Substitutions in an antibody Fv against a DUF2249 domain-containing protein

The surface this binder covers is part loop and part helix: a pair of prolines with a glutamate beside them, a largely hydrophobic helical stretch, and a neighbouring patch of histidine and arginine. It belongs to a DUF2249 domain-containing protein from Verrucomicrobiota. All structures and changes in binding described here come from computation rather than measurement.

Target sequence: MIEHGFTIDVRGLEPPQPMVRILEKLASMPKGSVLKAHTDRRPVHLLDILNMRGFTATTEEQPDGSFITTIRC

Starting Fv: VH: QVQLQQSGPELVRPGASVKMSCKASGYTRTSQVIHWVKQRPGQALEWIGMIIPVIEEATLNQKFRGKATLNVDKSSNTAYMQLSSLTSEDSAVYYCARFGDKAHYWGQGTTLTVSS VL: DIQMTQSPASLSASVGETVTITCRASENIRNWLTWYQQKQGKSPQLLVYNAKKLAEGVPSRFSGSGSGTQFSLKINSLQPEDFGGYFCQHRFDLPLTFGGGTKLEVK

Here is the predicted structure of the unmutated complex.
């Protein structure tokens, strides 16, 4: 099984646009895909939604203070 | 152009429920999210919540949990808000809106009057 | 929740005067502040986004300033069409919250 990897960079966007764009991207992706999302802040509201919808997500703070969240269905 | 057409005014009794609609037309590249806002005279506007139509995901202001329910019918491009257990405090004008970066689109408002 | 404190609540002025309306946020919201104009009986209209940027079609007599927690909307040389309601909104975090509004009335 080949895992498809996607990325989205939503830094610089005002809320709720980072969360909205990440969720819309996820909806457009093939099942079993992985999305790496780059945000300015720890995406607390997004992570709550992802958990409720059964996604697996991990967030890592970057050296520059930004965050990358890796999302698996 | 982008337009948000809201349903007409409602006069309802306390304790009842009401469902109002917001039909979107036109295209925008900035956002498909529908926001709902409450406006009462003499008070600040209140954000009720938003719904993301593509995934049918609603996010509510905690103040409106148990009061408001947001839904969307994607086939008709129409967002709905239901308000339950109505009281006089729910009498207000309710707007739906799309908030883009540089352009905001507001419906014309739905006036709700809760009267015995 | 982030509270927005707007002042003054009402303001009387004459055509040609310069007025300033302020909003204070309870937390640092960077530059994620929006100003709206609302005429009586009408939907809100966007004036300023990102604290300082004028929306399309907004006259240059309007200007926004500030960052962090302190923001202002200035209207130079008031015109008859400028009387009405004004309010701020932050877009920094959920829930979105609004200032209490300012009613700008002709003296």

Binder residues carry H: or L: for the heavy or light chain, and target residues have no prefix. Numbering runs sequentially along each chain.

At the start, H:V33 and H:I52 rest against V20, H:H35 and H:M50 against P16, and H:I55 against L23 and R53, while H:E57 forms a salt bridge with R53. In the light chain, L:W32 covers E14 and P15, L:R91 pairs with E14, the backbone of L:F92 hydrogen-bonds to R41, and L:D93 hydrogen-bonds to H45.

The mutant bearing H:V54T/H:D101G is predicted to outperform the starting design. In CDR-H2, valine only grazes E24 and A27, whereas the similarly sized threonine brings a hydroxyl and hydrogen-bonds to E24. In CDR-H3, an aspartate that just reaches Q17 becomes a glycine whose backbone hydrogen-bonds to E14. The new bonds seem to outweigh a lost backbone bond from H:I55 to R53, though neither substitution can be credited separately. Both are carried forward.

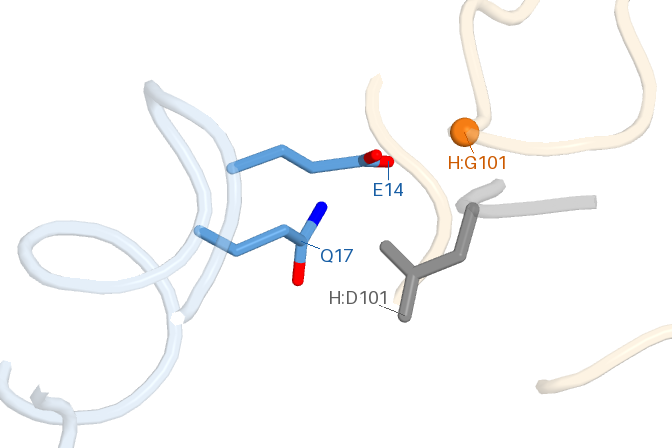
H:D101G beside E14 and Q17, with the old side chain in gray, the new residue in orange and the target's residues in blue. In every panel, a dashed line is a polar contact in that particular model; the text counts only contacts that most of the models share.

With L:R91L, predicted affinity falls below that of the best design so far. This CDR-L3 arginine lies against E14 and forms a salt bridge with it, while leucine makes only glancing contact with E14 and P15. Added packing of H:H35 on P16 and relief of a like-charge approach between L:R30 and R41 do not compensate. The glutamate probably needs its positive partner, and the arginine stays.

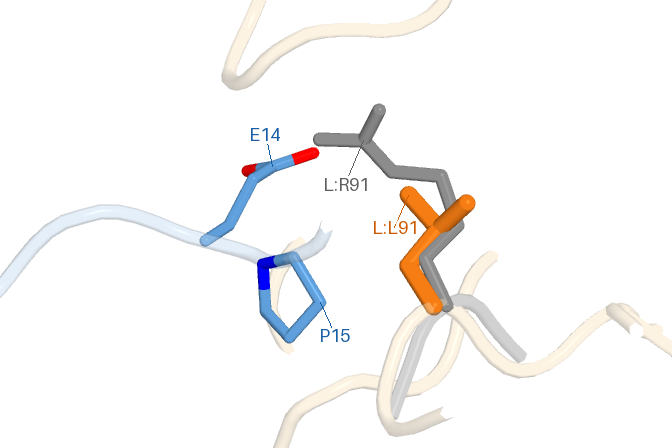
L:R91L with target residues E14 and P15.

Set against the best design so far, H:G100L comes out equivalent in the prediction. Glycine and leucine alike only brush E14 from CDR-H3, so the extra hydrophobic bulk apparently finds nothing to bury itself against. Glycine is retained.

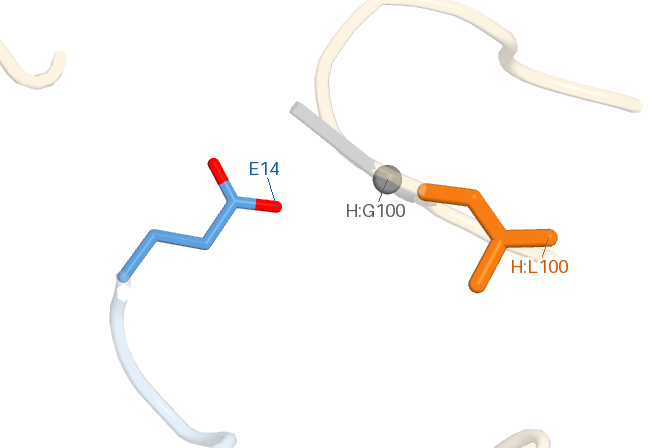
H:G100L next to E14 of the target.

With H:V33I, the binder is expected to bind far less tightly. The CDR-H1 valine sits directly on V20, and with isoleucine there the Fv can no longer be placed reliably on the target. The difference is a single methylene, which suggests a fit with no room to spare, although there are no dependable new contacts to confirm that. Valine stays.

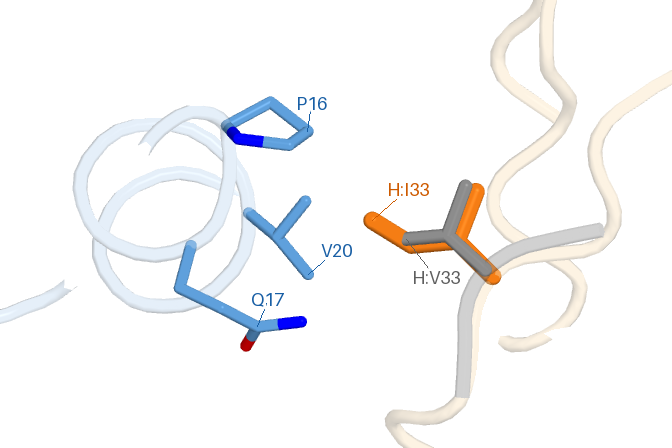
H:V33I with P16, Q17 and V20.

Checked computationally, H:G100L/L:R91W/L:F92L looks like a large downgrade and is dropped. No trustworthy bound arrangement emerges. H:G100L is neutral alone, which points toward the CDR-L3 substitutions, where L:R91 normally pairs with E14 and L:F92 leans on R41. Tryptophan adds bulk and cannot supply the arginine's charge, so it is a reasonable suspect, but this mutant does not isolate it.

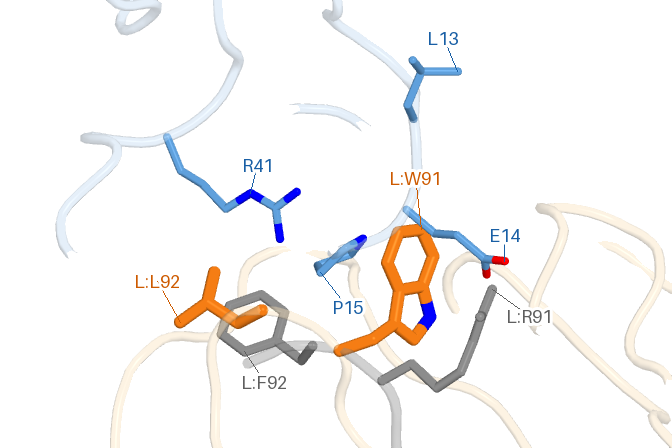
L:R91W/L:F92L with L13, E14, P15 and R41.

Next is H:S31V/L:R91H, and modelled binding is greatly diminished, with no well-defined complex. The CDR-H1 serine has only faint contact with V20 and E24, and valine would put a branched, nonpolar group there. Histidine is shorter than arginine and mostly uncharged at neutral pH, making it a poor partner for E14. Either could contribute, though every replacement of L:R91 up to here comes with a predicted loss. Neither is kept.

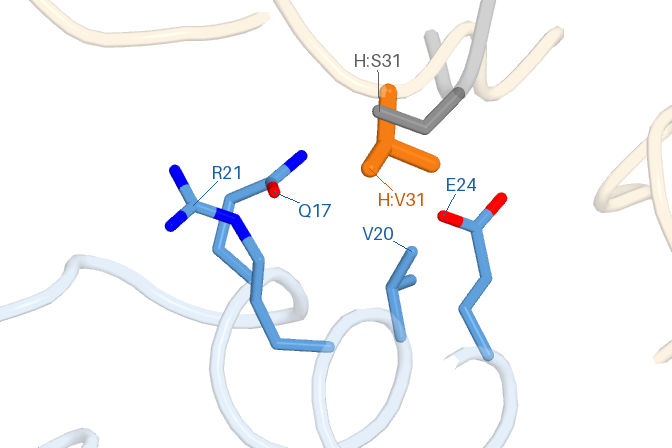
H:S31V with Q17, V20, R21 and E24.

The binder bearing L:F92L is predicted to perform like the best design so far. Leucine keeps both the backbone hydrogen bond to R41 and the packing against it, so an aromatic ring seems unnecessary here. This also strengthens the suspicion of L:R91W in the earlier triple mutant. Phenylalanine remains in place.

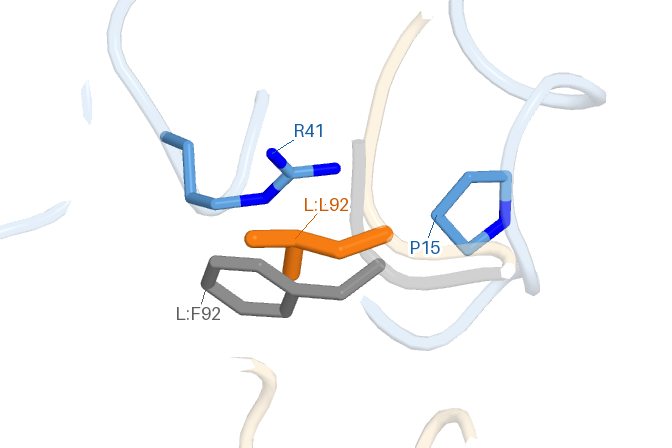
L:F92L beside P15 and R41.

When the binder is modified through L:D93E/L:L94I, its computed affinity falls. In CDR-L3, the aspartate's hydrogen bond to H45 gives way to a salt bridge between the longer glutamate and R41. Isoleucine lies against H45 as leucine does, and adds a backbone hydrogen bond to it. On paper that is a fair trade, so the contacts do not explain the loss. The pair is discarded.

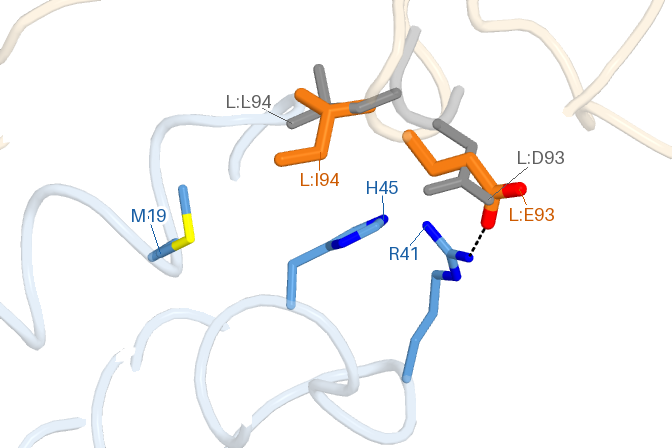
L:D93E/L:L94I with M19, R41 and H45.

For H:I52M versus the best design so far, the prediction is far worse. The CDR-H2 isoleucine presses on V20, and the methionine mutant has no convincing binding mode. A longer, more flexible chain may fail to reproduce the compact branched shape. As with H:V33I, staying hydrophobic is apparently not enough beside V20, and the original residue stays.

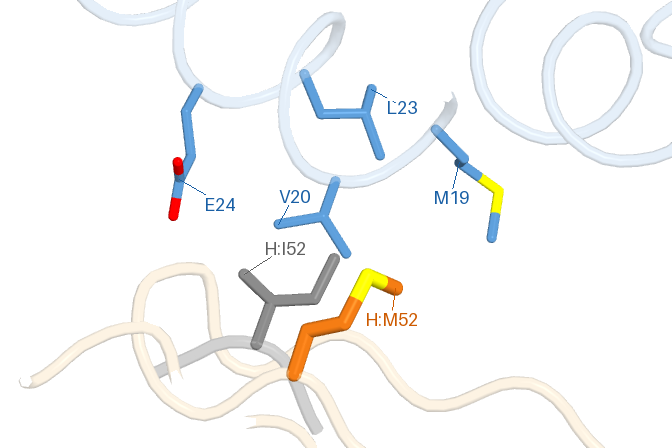
H:I52M with M19, V20, L23 and E24.

With H:S31D/L:W32F/L:F92L, binding is expected to be much weaker, and the position of the Fv becomes uncertain. The CDR-L1 tryptophan spans L13, E14 and P15, a stretch that a smaller ring would cover less fully. Aspartate at H:31 would bring a negative charge near E24. Since L:F92L alone preserves the R41 contacts and is neutral, the other two are likelier causes, but they cannot be separated. All are left behind.

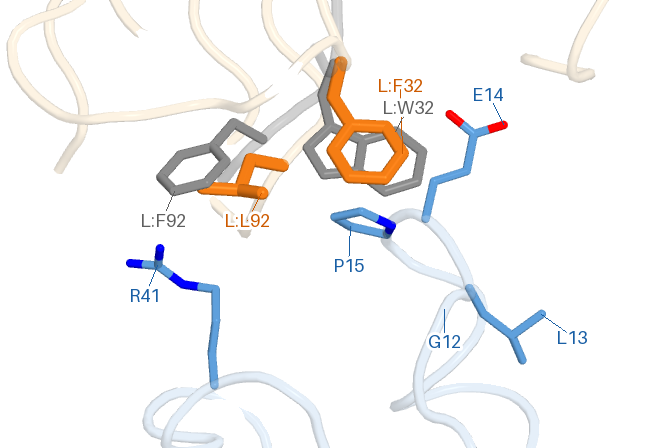
L:W32F/L:F92L with G12, L13, E14, P15 and R41.

In silico, H:I55H/H:G100A/L:R30N looks like a severe downgrade, with a complex too doubtful to read contacts from. The mutant replaces a CDR-H2 isoleucine lying on L23 and E24 with a polar ring, adds a methyl near E14, and removes a CDR-L1 arginine that rests against R41 despite their like charges. Disturbed packing on L23 is a plausible reason, though it is not tested alone. None of these is adopted.

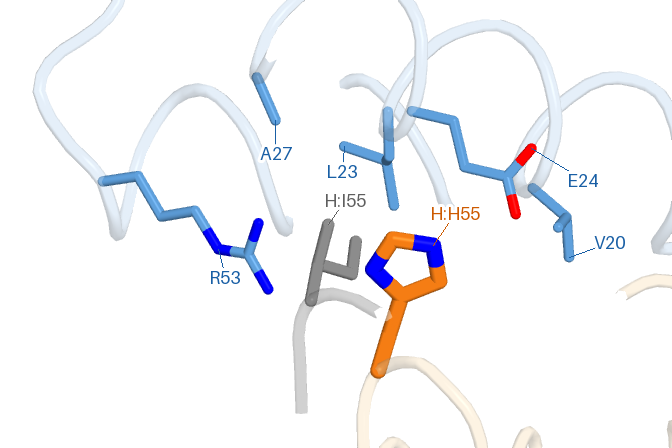
H:I55H with V20, L23, E24, A27 and R53.

Here the substitution is L:F92Q, and predicted binding is enhanced. Glutamine makes the same backbone hydrogen bond and the same kind of packing with R41 as phenylalanine, so the contacts offer no clear explanation. A polar side chain may suit the surroundings of an arginine better than phenylalanine or leucine does, but that is a guess. L:Q92 joins the best design so far.

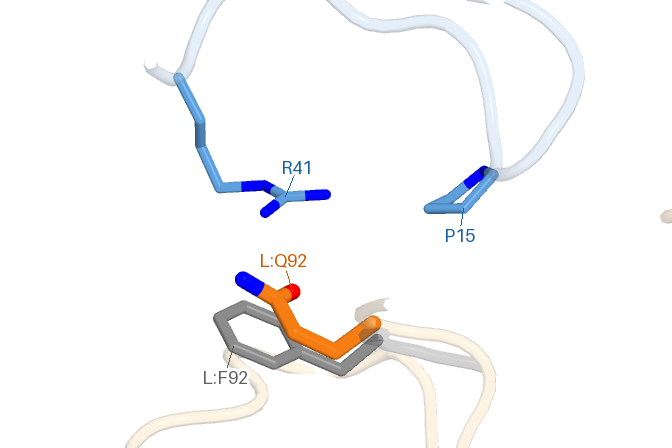
L:F92Q beside P15 and R41.

The mutant carrying H:G100A/L:R30S/L:L94I is predicted to match the best design so far. Alanine, like glycine, hardly reaches E14. Isoleucine keeps the packing and backbone hydrogen bond that L:L94 now makes with H45. Serine gives up the arginine's salt bridge to D40 and its packing on R41, but also removes the repulsion from R41, and a salt bridge between L:D93 and R41 disappears too. These effects may roughly cancel. The substitutions are not carried forward.

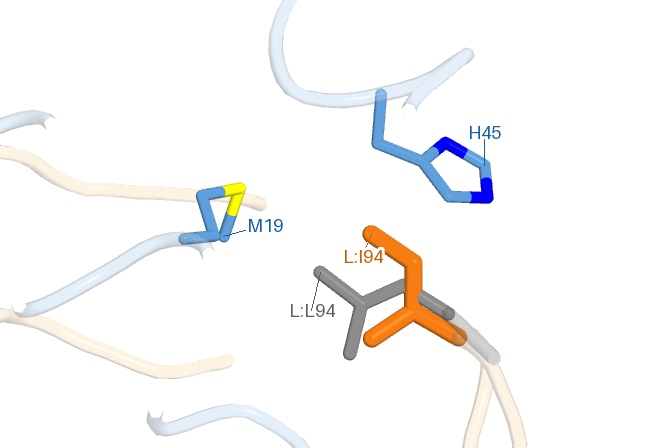
L:L94I with M19 and H45.

Through L:L94F, modelled affinity rises. Leucine engages only H45, while the larger phenylalanine reaches across P16, M19 and H45, and H:T59 also comes to rest against H45. The backbone hydrogen bond from L:94 to H45 is lost, but broader burial of nonpolar surface seems to be worth more. The substitution is kept.

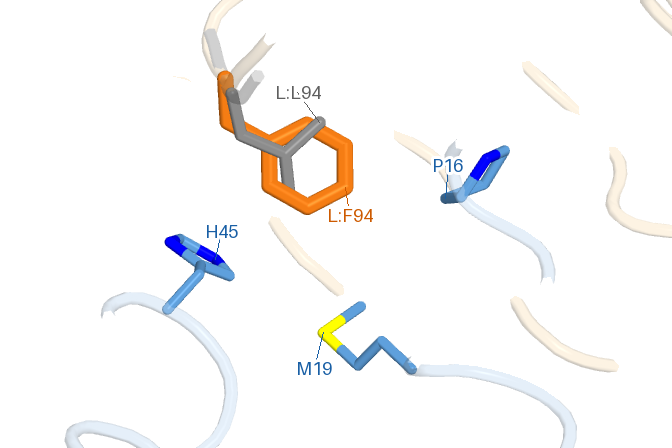
L:L94F with P16, M19 and H45.

Comparing L:Q92Y with this new best design gives an equivalent prediction. In this background glutamine holds R41 through its backbone hydrogen bond alone. Tyrosine keeps that bond and adds packing on R41 without a detectable benefit, suggesting that more side-chain contact here counts for little. The design keeps glutamine at this step.

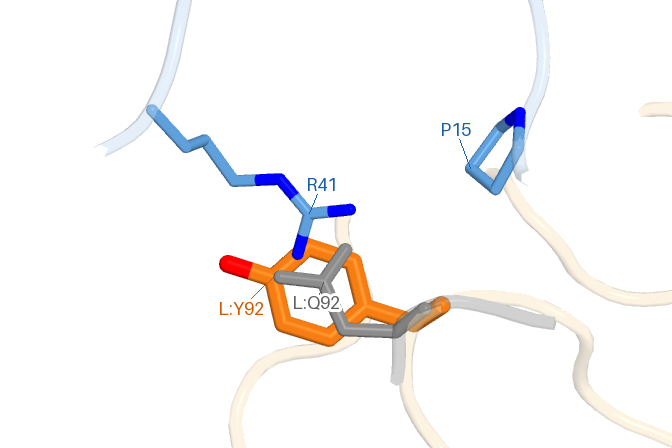
L:Q92Y beside P15 and R41.

With H:M50W/L:W32D/L:F94Q, the Fv is expected to bind far less tightly, and it has no reliable placement on the target. All of these positions face the prolines. Tryptophan may crowd P16 where the CDR-H2 methionine fits, aspartate replaces the ring over E14 and P15 with a charge that would repel E14, and glutamine removes the aromatic cover of P16, M19 and H45. Any of them could be responsible, and the mutant is set aside.

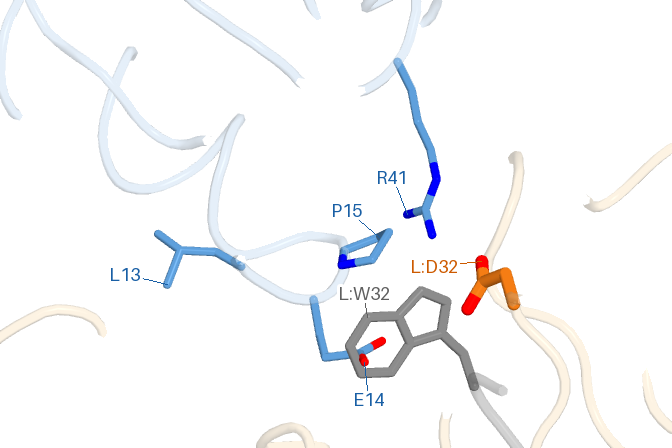
L:W32D with L13, E14, P15 and R41.

Checked by computation, H:Q32R/L:Q92Y/L:L96F looks like an upgrade. At L:96 in CDR-L3, leucine has no consistent contact with the target, whereas phenylalanine reaches P16. Tyrosine again keeps the backbone bond to R41 and adds packing. Neither residue at H:32 in CDR-H1 holds a contact, although neighbouring H:S31 switches its hydrogen bond from E24 to Q17. As L:Q92Y is neutral alone, the new ring on P16 is the most direct explanation, but an indirect contribution from H:Q32R remains possible. All three are carried forward.

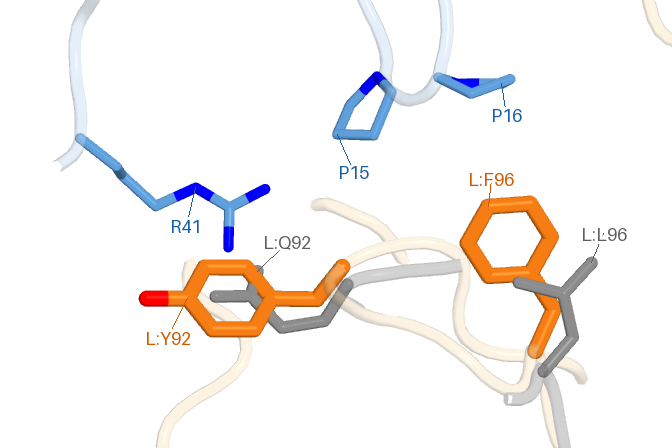
L:Q92Y/L:L96F with P15, P16 and R41.

Turning to H:E57V, predicted binding is essentially unaffected. The CDR-H2 glutamate loses its salt bridge with R53, and valine merely skims L23 and R53. That bridge may be exposed enough that it gains little over leaving both charges in water, in contrast to the one at E14. Glutamate is retained.

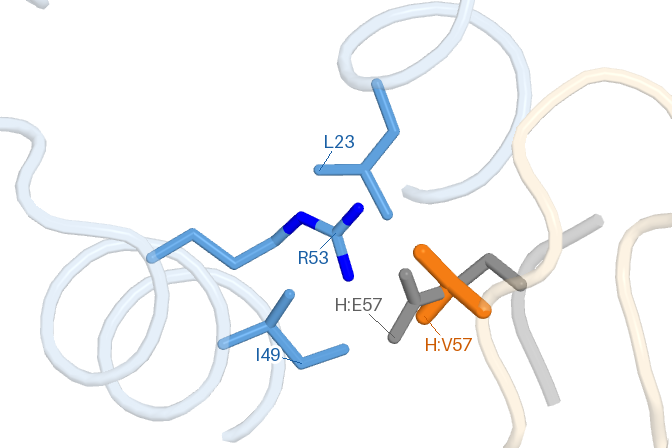
H:E57V with L23, I49 and R53.

The best design overall is H:Q32R/H:V54T/H:D101G/L:F92Y/L:L94F/L:L96F relative to the start. It is predicted to bind far better than the starting Fv, and its interface is modelled with confidence.

Final Fv: VH: QVQLQQSGPELVRPGASVKMSCKASGYTRTSRVIHWVKQRPGQALEWIGMIIPTIEEATLNQKFRGKATLNVDKSSNTAYMQLSSLTSEDSAVYYCARFGGKAHYWGQGTTLTVSS VL: DIQMTQSPASLSASVGETVTITCRASENIRNWLTWYQQKQGKSPQLLVYNAKKLAEGVPSRFSGSGSGTQFSLKINSLQPEDFGGYFCQHRYDFPFTFGGGTKLEVK

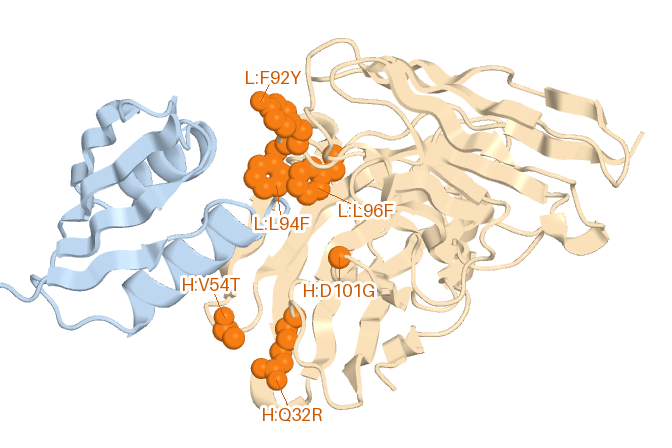
The whole final complex, with the target in pale blue, the binder in pale orange and the side chains that differ from the start as orange spheres.

For this target, the predictions favor a hydrophobic, ring-rich enclosure around P15 and P16. L:W32 covers L13 through P15, H:H35 and H:M50 meet P16, and phenylalanines at L:94 and L:96 add to that cover, with the clearest evidence for L:F94, which also reaches M19 and H45. They favor arginine at L:91 to pair with E14, and compact branched side chains on the helix, namely H:V33 and H:I52 on V20 and, less certainly, H:I55 on L23. Threonine at H:54 and glycine at H:101 are favored as a pair, offering hydrogen bonds to E24 and E14.

There is more freedom at L:92, where the backbone bond to R41 survives several side chains and glutamine or tyrosine appears preferable, and at H:57 and H:100, where the single substitutions tried make little predicted difference. The changes the predictions argue against are removing the positive charge beside E14 and reshaping the residues on V20, even conservatively. On the weaker evidence of combined substitutions, they also argue against shrinking the tryptophan over P15.